Client: The target is a response regulatory domain-containing protein from Acidobacteriota: MPPRKTSRSPRPLILVIDENEQNRVMLRFYLTKEYYDVVEALTSQEAFQKAMEMPPDLVMIDLNNPHLSGVLTAQRLRSIQGMSHVPIIAYAGPDSQACRDAVLASGCDAYVIKPVNPSVMMNVIKSQLHRRSTGVLPSSDVTQLIFAAK

The starting minibinder is: MPAKIILEERDPYPHKGNEYEILIAIVAREGEPIKAYFEVSRNGKKLASGERDTAREAYKSILAEIAKLQ

Backbone model:
């Protein structure tokens, strides 16, 4: 049985699930600057395929895409072996009460409301990756909602 | 108080030779906390439903209900 690729480079693997090319380009740019490896998916099916092929260390998902079933996609990804505790960061916008209500109830680990400040997003990503690496699991369903400063 | 559906998502869920349909909806009722409603159905018949505080908890309930149906 071939060895599992769990001893790969210390670069975390980030799965970005977003249909919007401009969003993906922006996220890849900043993630690559932080020396993360990036895999993109435009659809739920593509996301499942790529996550099963090489489980990511963190998932980013756009909740504004009506064709993605983003909430269901996020929860189904957690059912993949080895992914039950993978951090999932949702992002959505523009800011509104409905948007805030949707992200807070979605059950992801952290949330960012558009428009996104890249350094805020990178700090959220670093924070979520740190929680995973220490093995500390939230004992409550505390949801972090992070808004871009105006 | 009638619920306003903020978001509704529906997917097929094949499991052990059965074709279920699952639904999660985020619902708001004036003056109440936001909830996640779920349904499990098969062949157009609702088999289970409920509300939870989050979609994560609702999805766990979906999985639990489907496991019981086997």
């Amino acid at each position: 049985m071939p060895p599992r690729k769990t001893s790969r480079s210390p670069r975390p693997l980030i799965l970005v699930i977003d249909e919007n090319e401009q969003n993906r380009v922006m996220l890849r740019f900043y993630l690559t600057k932080e020396y993360y490896d990036v895999v993109e998916a435009l659809t739920s099916q593509e996301a499942f395929q790529k996550a099963m092929e090489m489980p990511p260390d963190l998932v980013m998902i756009d909740l504004n895409n009506p064709h993605l079933s983003g909430v269901l996609t996020a929860q189904r990804l957690r059912s993949i072996q080895g992914m039950s505790h993978v951090p999932i960061i949702a992002y959505a916008g523009p800011d509104s009460q409905a948007c805030r209500d949707a992200v807070l109830a979605s059950g992801c680990d952290a949330y960012v409301i558009k428009p996104v400040n890249p350094s805020v997003m990178m700090n959220v990503i670093k924070s979520q990756l740190h929680r995973r690496s220490t093995g500390v699991l939230p004992s409550s369903d505390v949801t972090q909602l992070i808004f871009a400063a105006k | 108080m009638p619920a306003k559906i903020i978001l509704e998502e529906r997917d097929p869920y094949p499991h052990k030779g059965n074709e279920y349909e699952i639904l999660i909806a985020i619902v708001a009722r004036e003056g109440e906390p936001i909830k996640a409603y779920f349904e499990v159905s098969r062949n157009g018949k609702k088999l289970a439903s409920g509300e939870r505080d989050t979609a994560r908890e609702a999805y766990k309930s979906i999985l639990a209900e489907i496991a019981k149906l086997q």

Where do they meet?

Consultant: On a mostly helical face of the target. One helix begins at G70, just after S69, and carries V71, L72, Q75, R76 and R78. Nearby lie D101, A102, A105 and S106. All structures and binding effects here come from prediction, not laboratory measurement. Mutations are in the binder, and each variant is compared with the incumbent, the best design so far.

Client: Does D11M leave binding intact?

Consultant: Yes, it is predicted to be essentially untouched, so the incumbent stays. On the first strand, methionine keeps aspartate's contact with target L72 but gives up its salt bridge to R76. Binder R56 also loses its bridge to target D109. Neither bridge seems essential.

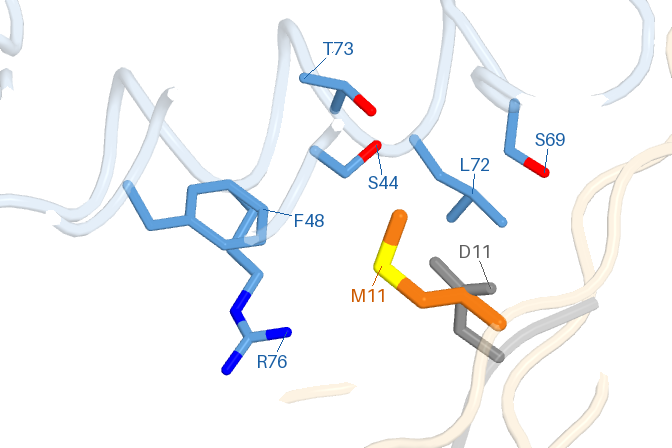
D11M near target L72 and R76, with the old side chain gray, the new one orange and target residues blue. Here and below, any dashes link polar atoms that lie close in one sampled model; a bond that most other predictions lack is treated as absent in the text.

Client: With I26V, would binding suffer?

Consultant: Yes, predicted binding is worse. Both side chains reach target A105 from the second strand, but the smaller valine may fill the space less well. Binder D11 also loses its bridge to target R76.

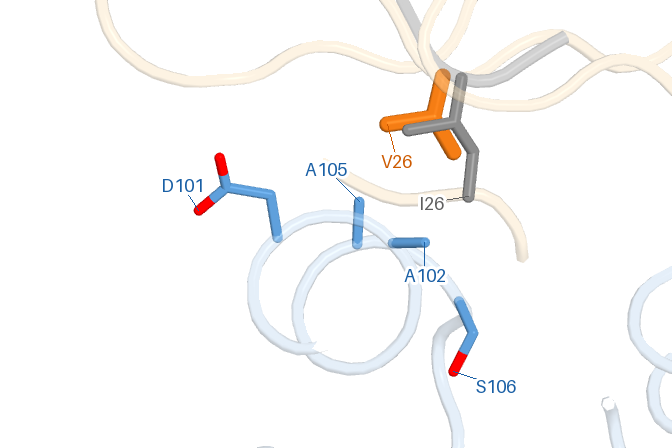
I26V near target A102, A105 and S106.

Client: Do E9I, A55I and E57L together help or hurt?

Consultant: They hurt badly in the prediction, leaving no reliable pose. Binder E9, on the first strand, hydrogen-bonds to the backbone of target G70, V71 and L72, which isoleucine's side chain cannot do. In the binder's helix, A55 sits against target S106, while E57 has no steady contact. The blame can't be apportioned.

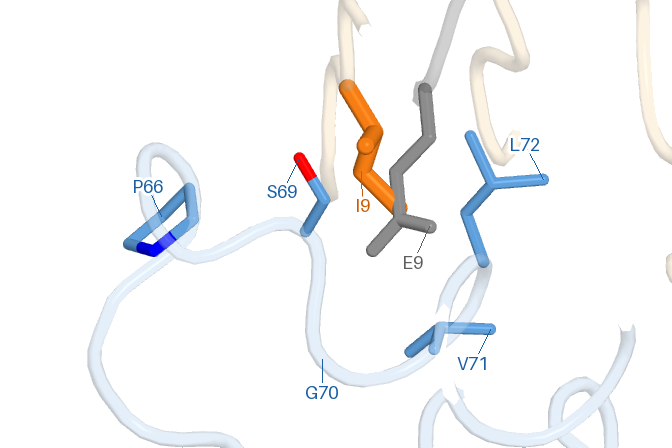
E9I near target S69, G70, V71 and L72.

Client: Is E9T with I22M expected to keep, gain or lose binding?

Consultant: Likely to lose a great deal, with no dependable placement. Threonine may be too short to replace glutamate's hydrogen bonds. Binder I22, on the second strand, only grazes target L72, though its mutation could contribute.

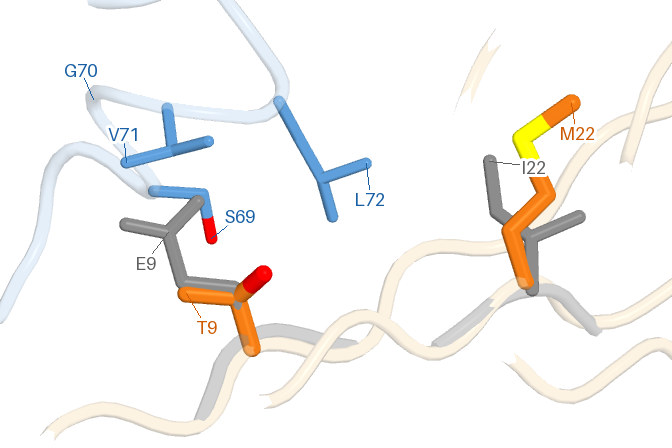
E9T and I22M overlaid on the incumbent's pose, near target G70, V71 and L72.

Client: Does binding survive L7Y?

Consultant: No, it is predicted to be severely impaired, and the docking becomes uncertain. Leucine on the first strand rests against target V71. A larger, polar-tipped ring probably doesn't fit there.

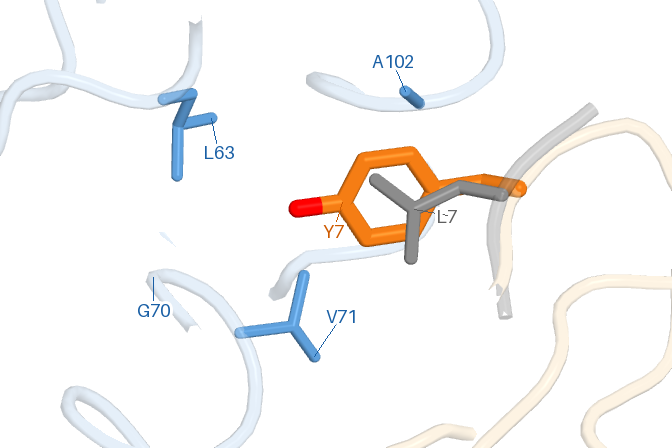
L7Y near target V71 and A102.

Client: Would Y59Q cost binding?

Consultant: Yes, heavily: no trustworthy complex is predicted. From the binder's helix, tyrosine lies against target L72, Q75 and R76. Flexible, polar glutamine presumably cannot replace that broad ring surface.

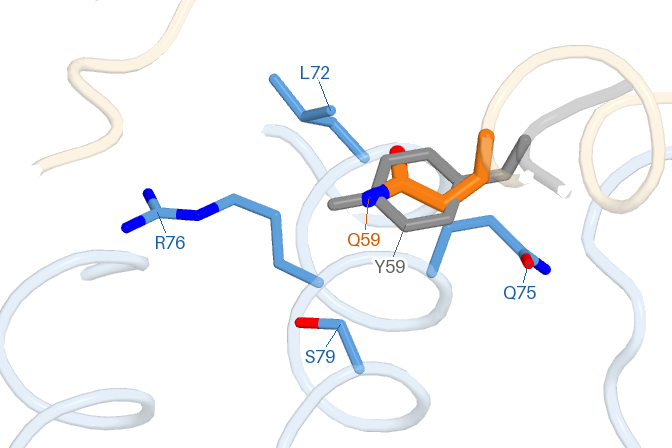
Y59Q near target L72, Q75 and R76.

Client: Does E9V with R10T help or hurt?

Consultant: It hurts predicted binding greatly, and the pose is unresolved. Valine removes the hydrogen-bonding carboxylate. Neighbouring binder R10 only brushes target S69 and L72, so I suspect position 9, though the pair doesn't isolate it.

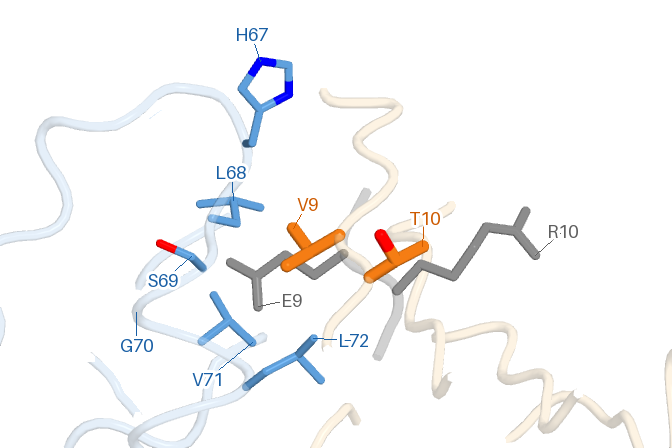
E9V and R10T near target S69, G70, V71 and L72.

Client: What is expected of E9H, D11N and I26L: keep, gain or lose?

Consultant: A large loss, without a credible pose. Histidine is a poor mimic of glutamate, asparagine lacks the charge to pair with target R76, and leucine reshapes the contact with target A105. Their effects can't be separated.

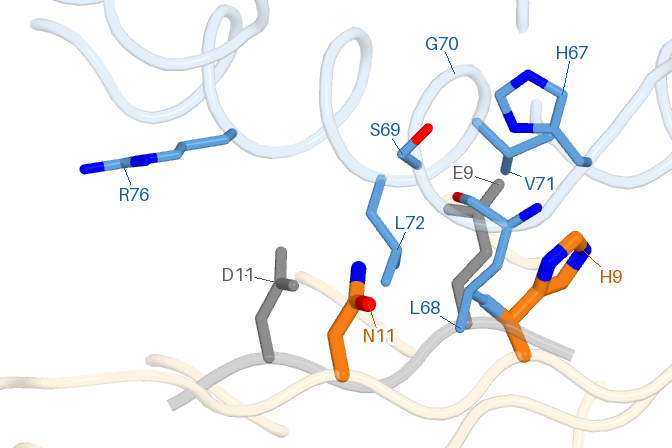
E9H and D11N near target G70, V71, L72 and R76.

Client: Do E9M, P12G and I24G leave binding intact?

Consultant: No, predicted binding falls sharply, with no settled placement. Methionine has glutamate's reach without its oxygens. The glycines remove binder I24's contact with target L72 and P12's light touch on R76, and may loosen the strands.

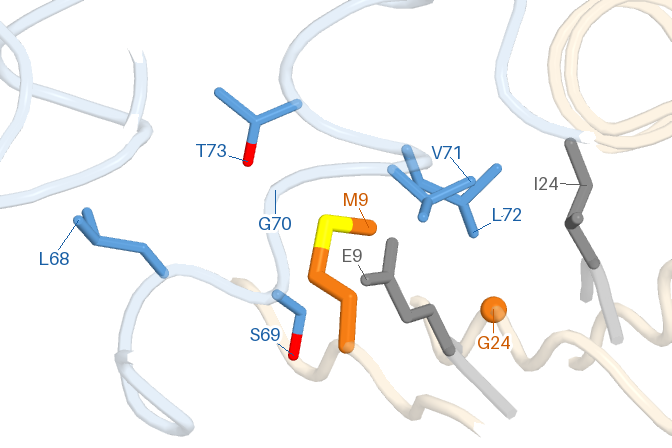
E9M and I24G near target G70, V71 and L72.

Client: With E9R, Y13W and I22P, would binding suffer?

Consultant: Yes, severely, and the predicted arrangement is unreliable. Arginine reverses the charge at position 9, tryptophan enlarges a residue at the fringe of target R76, and proline may disrupt the second strand. Any could contribute.

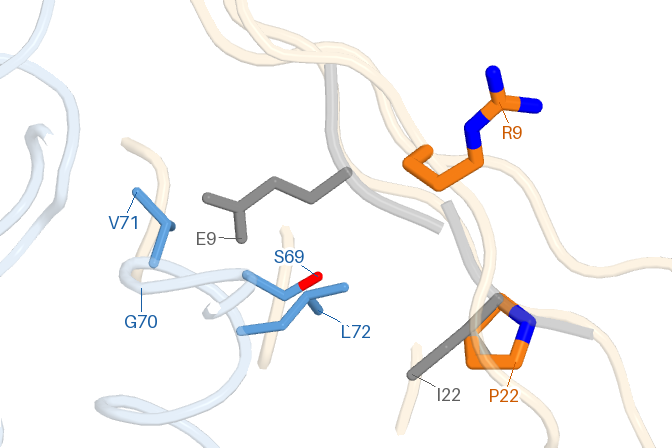
E9R and I22P overlaid on the incumbent's pose, near target G70, V71 and L72.

Client: Does R56V with Y59L help or hurt?

Consultant: It hurts greatly, with no convincing complex predicted. In the binder's helix, R56 lies along target Q75 and the like-charged R78, and pairs with D109. Valine lacks that reach and charge. Leucine removes the ring at 59, which may be enough, given Y59Q.

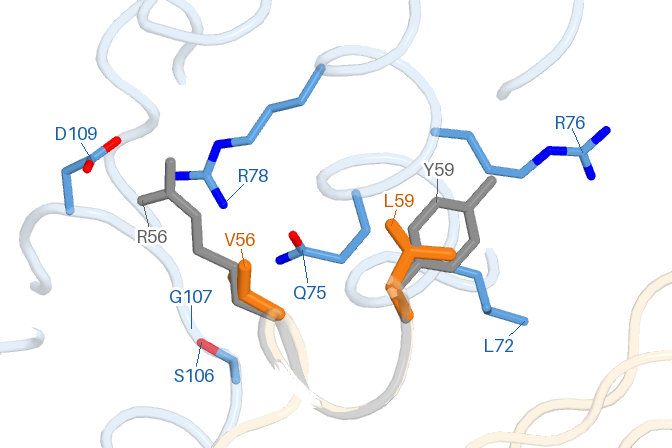
R56V and Y59L overlaid on the incumbent's pose, near target L72, Q75, R78 and D109.

Client: Should E9I with D11R keep, gain or lose binding?

Consultant: It is likely to lose much of it, with the pose in doubt. The carboxylate at 9 goes again, and a positive charge replaces the partner of target R76, possibly adding repulsion.

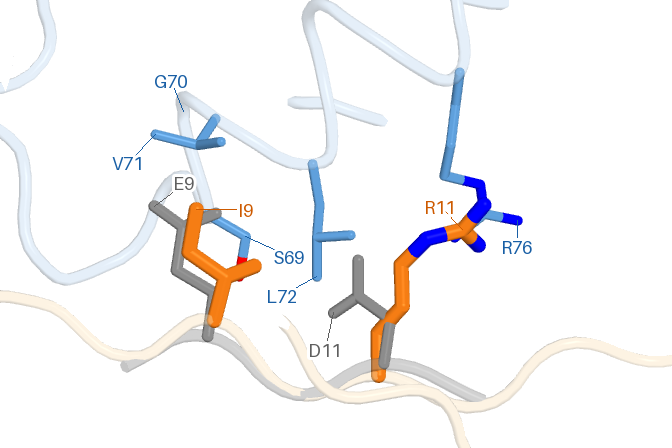
E9I and D11R overlaid on the incumbent's pose, near target L72 and R76.

Client: Does E9V alone leave binding intact?

Consultant: No, predicted binding is far worse, with no reliable docking. This isolates position 9. Target G70, V71 and L72 open a helix, where backbone NH groups lack partners. Glutamate probably caps them, which valine cannot.

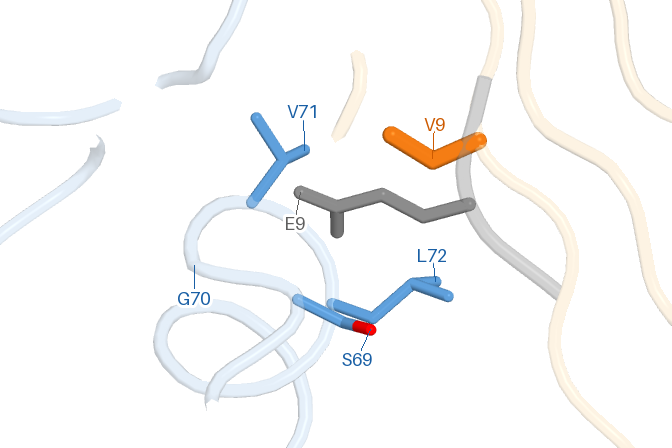
E9V near target S69, G70, V71 and L72.

Client: Would binding suffer with I6L and Y59F?

Consultant: No, it is predicted to improve, and this becomes the incumbent. Phenylalanine keeps the contacts with target L72, Q75 and R76, so the hydroxyl seems dispensable. On the first strand, L6 retains target D101 but loses A98 and A102. Binder R56 gains a hydrogen bond to target S84's backbone, while D11 loses its bridge. Neither mutation can claim the credit alone.

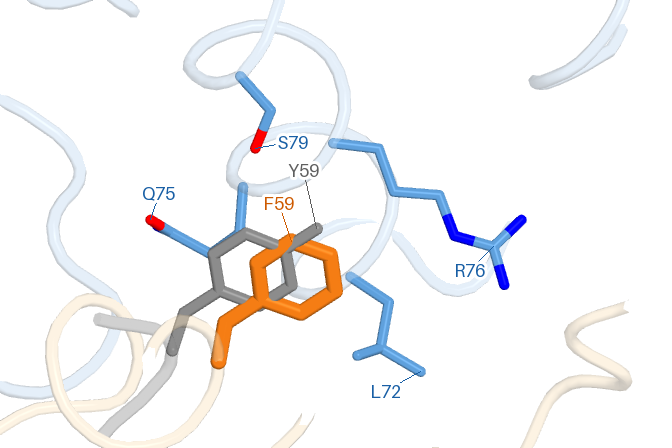
Y59F near target L72, Q75 and R76.

Client: Does T54N help or hurt?

Consultant: It helps predicted binding and is carried forward. In the loop before the binder's helix, threonine scarcely reaches target A105, whereas asparagine settles against it. Binder I26 also gains target A102, suggesting a snugger fit along that helix.

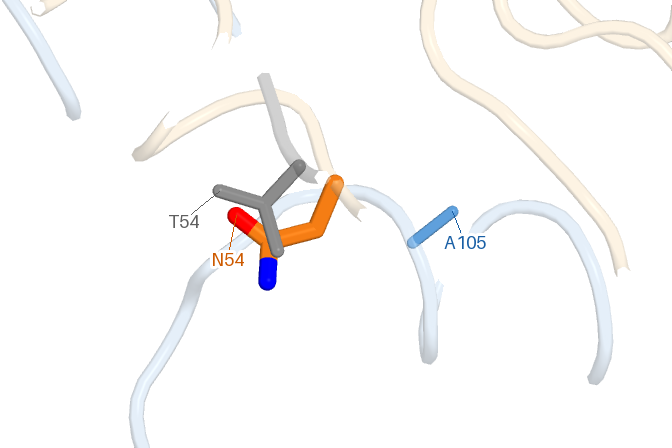
T54N near target A105.

Client: Would you expect L7I, E9D and D11M to keep, gain or lose binding?

Consultant: Likely to keep it, so the incumbent stands. Aspartate preserves the bonds to the target's G70, V71 and L72 backbone, supporting the capping idea. I7 adds target A102. M11 trades polar links to target S69 and R76, which D11 makes in this incumbent, for contact with F48 and R76. Binder R10 gains a backbone hydrogen bond to target S69, while R56 loses S84.

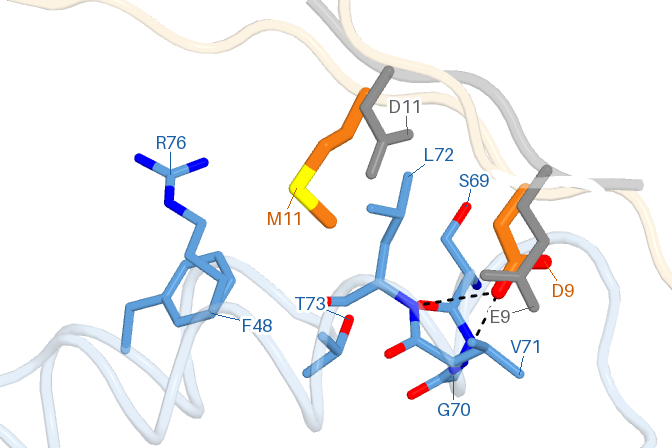
E9D and D11M near target F48, G70, V71, L72 and R76.

Client: Do D11L, A55T and R56Q leave binding intact?

Consultant: No, the predicted loss is large and the pose uncertain. Leucine drops aspartate's polar links, and glutamine removes arginine's charge. Threonine may crowd the spot where binder A55 makes a backbone-to-backbone hydrogen bond with target A105. No single culprit is established.

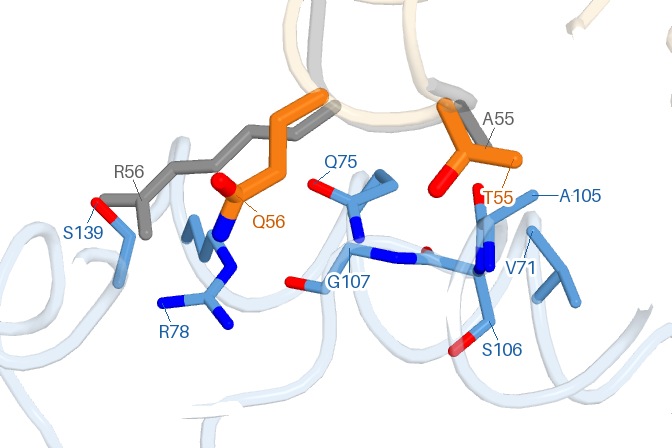
R56Q and A55T overlaid on the incumbent's pose, near target Q75, R78, A105 and S106.

Client: With just E9D and D11M, would binding suffer?

Consultant: No, it is predicted to hold steady, and the incumbent remains. Aspartate again bonds to the start of the target helix, while M11 touches only target L72. Binder R10 gains its bond to target S69, and R56 shifts from target R78 and S84 to G107.

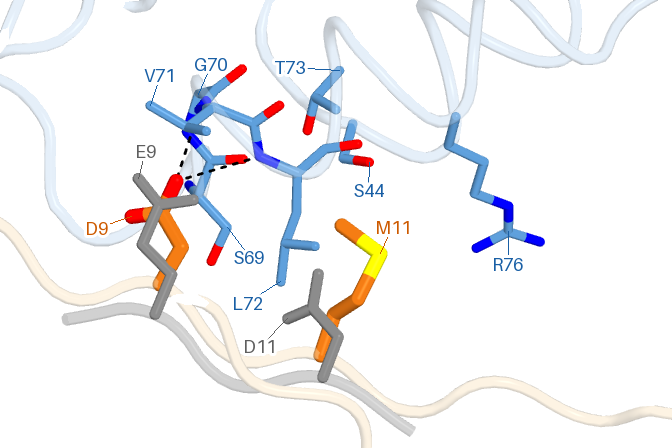
E9D and D11M near target S69, G70, V71 and L72.

Client: Do L7I, D11M and I34A help or hurt?

Consultant: They help in the prediction, giving a new incumbent. I7 touches target V71 and A102, and M11 meets F48, L72 and R76. In a binder loop, the smaller A34 still contacts target D101. Binder R10 bonds to target S69 and I26 gains S106, while R56 loses S84. The earlier variant with L7I and D11M only held level, so I34A or retaining E9 may matter, but the contacts don't settle it.

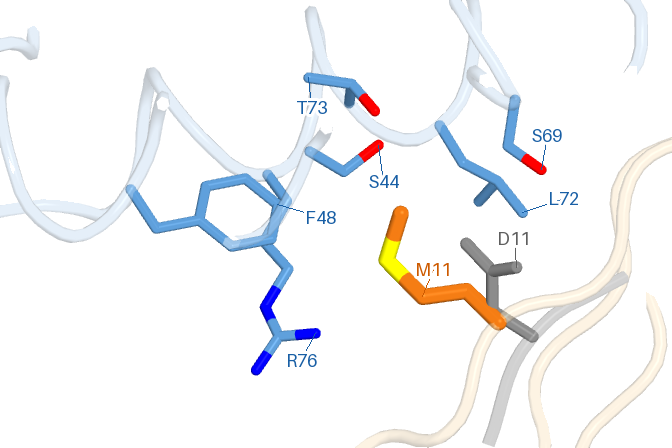
D11M near target F48, L72 and R76.

Client: Which design is best overall?

Consultant: That one, carrying I6L, L7I, D11M, I34A, T54N and Y59F. It has a confidently modelled interface and is predicted to bind far better than the start: MPAKILIEERMPYPHKGNEYEILIAIVAREGEPAKAYFEVSRNGKKLASGERDNAREAFKSILAEIAKLQ

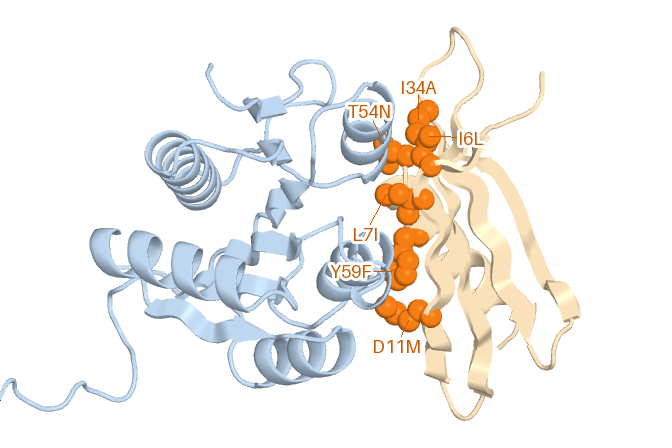
The final complex, with the target pale blue, the binder pale orange and side chains that differ from the start as orange spheres.

Client: What does this target want from a binder?

Consultant: The predictions favor a carboxylate at binder position 9, glutamate or aspartate, against the backbone of target G70, V71 and L72. They favor an aromatic ring at 59 over target L72, Q75 and R76, and leucine or isoleucine at 7 against target V71. Around target A105, isoleucine at 26 beats valine, and asparagine at 54 beats threonine. Position 11 accepts aspartate or methionine, so its salt bridge looks optional.

They argue against losing the acid at 9, putting tyrosine at 7 or removing the ring at 59. Keeping binder I24, A55 and R56 is prudent, though those change only alongside other mutations.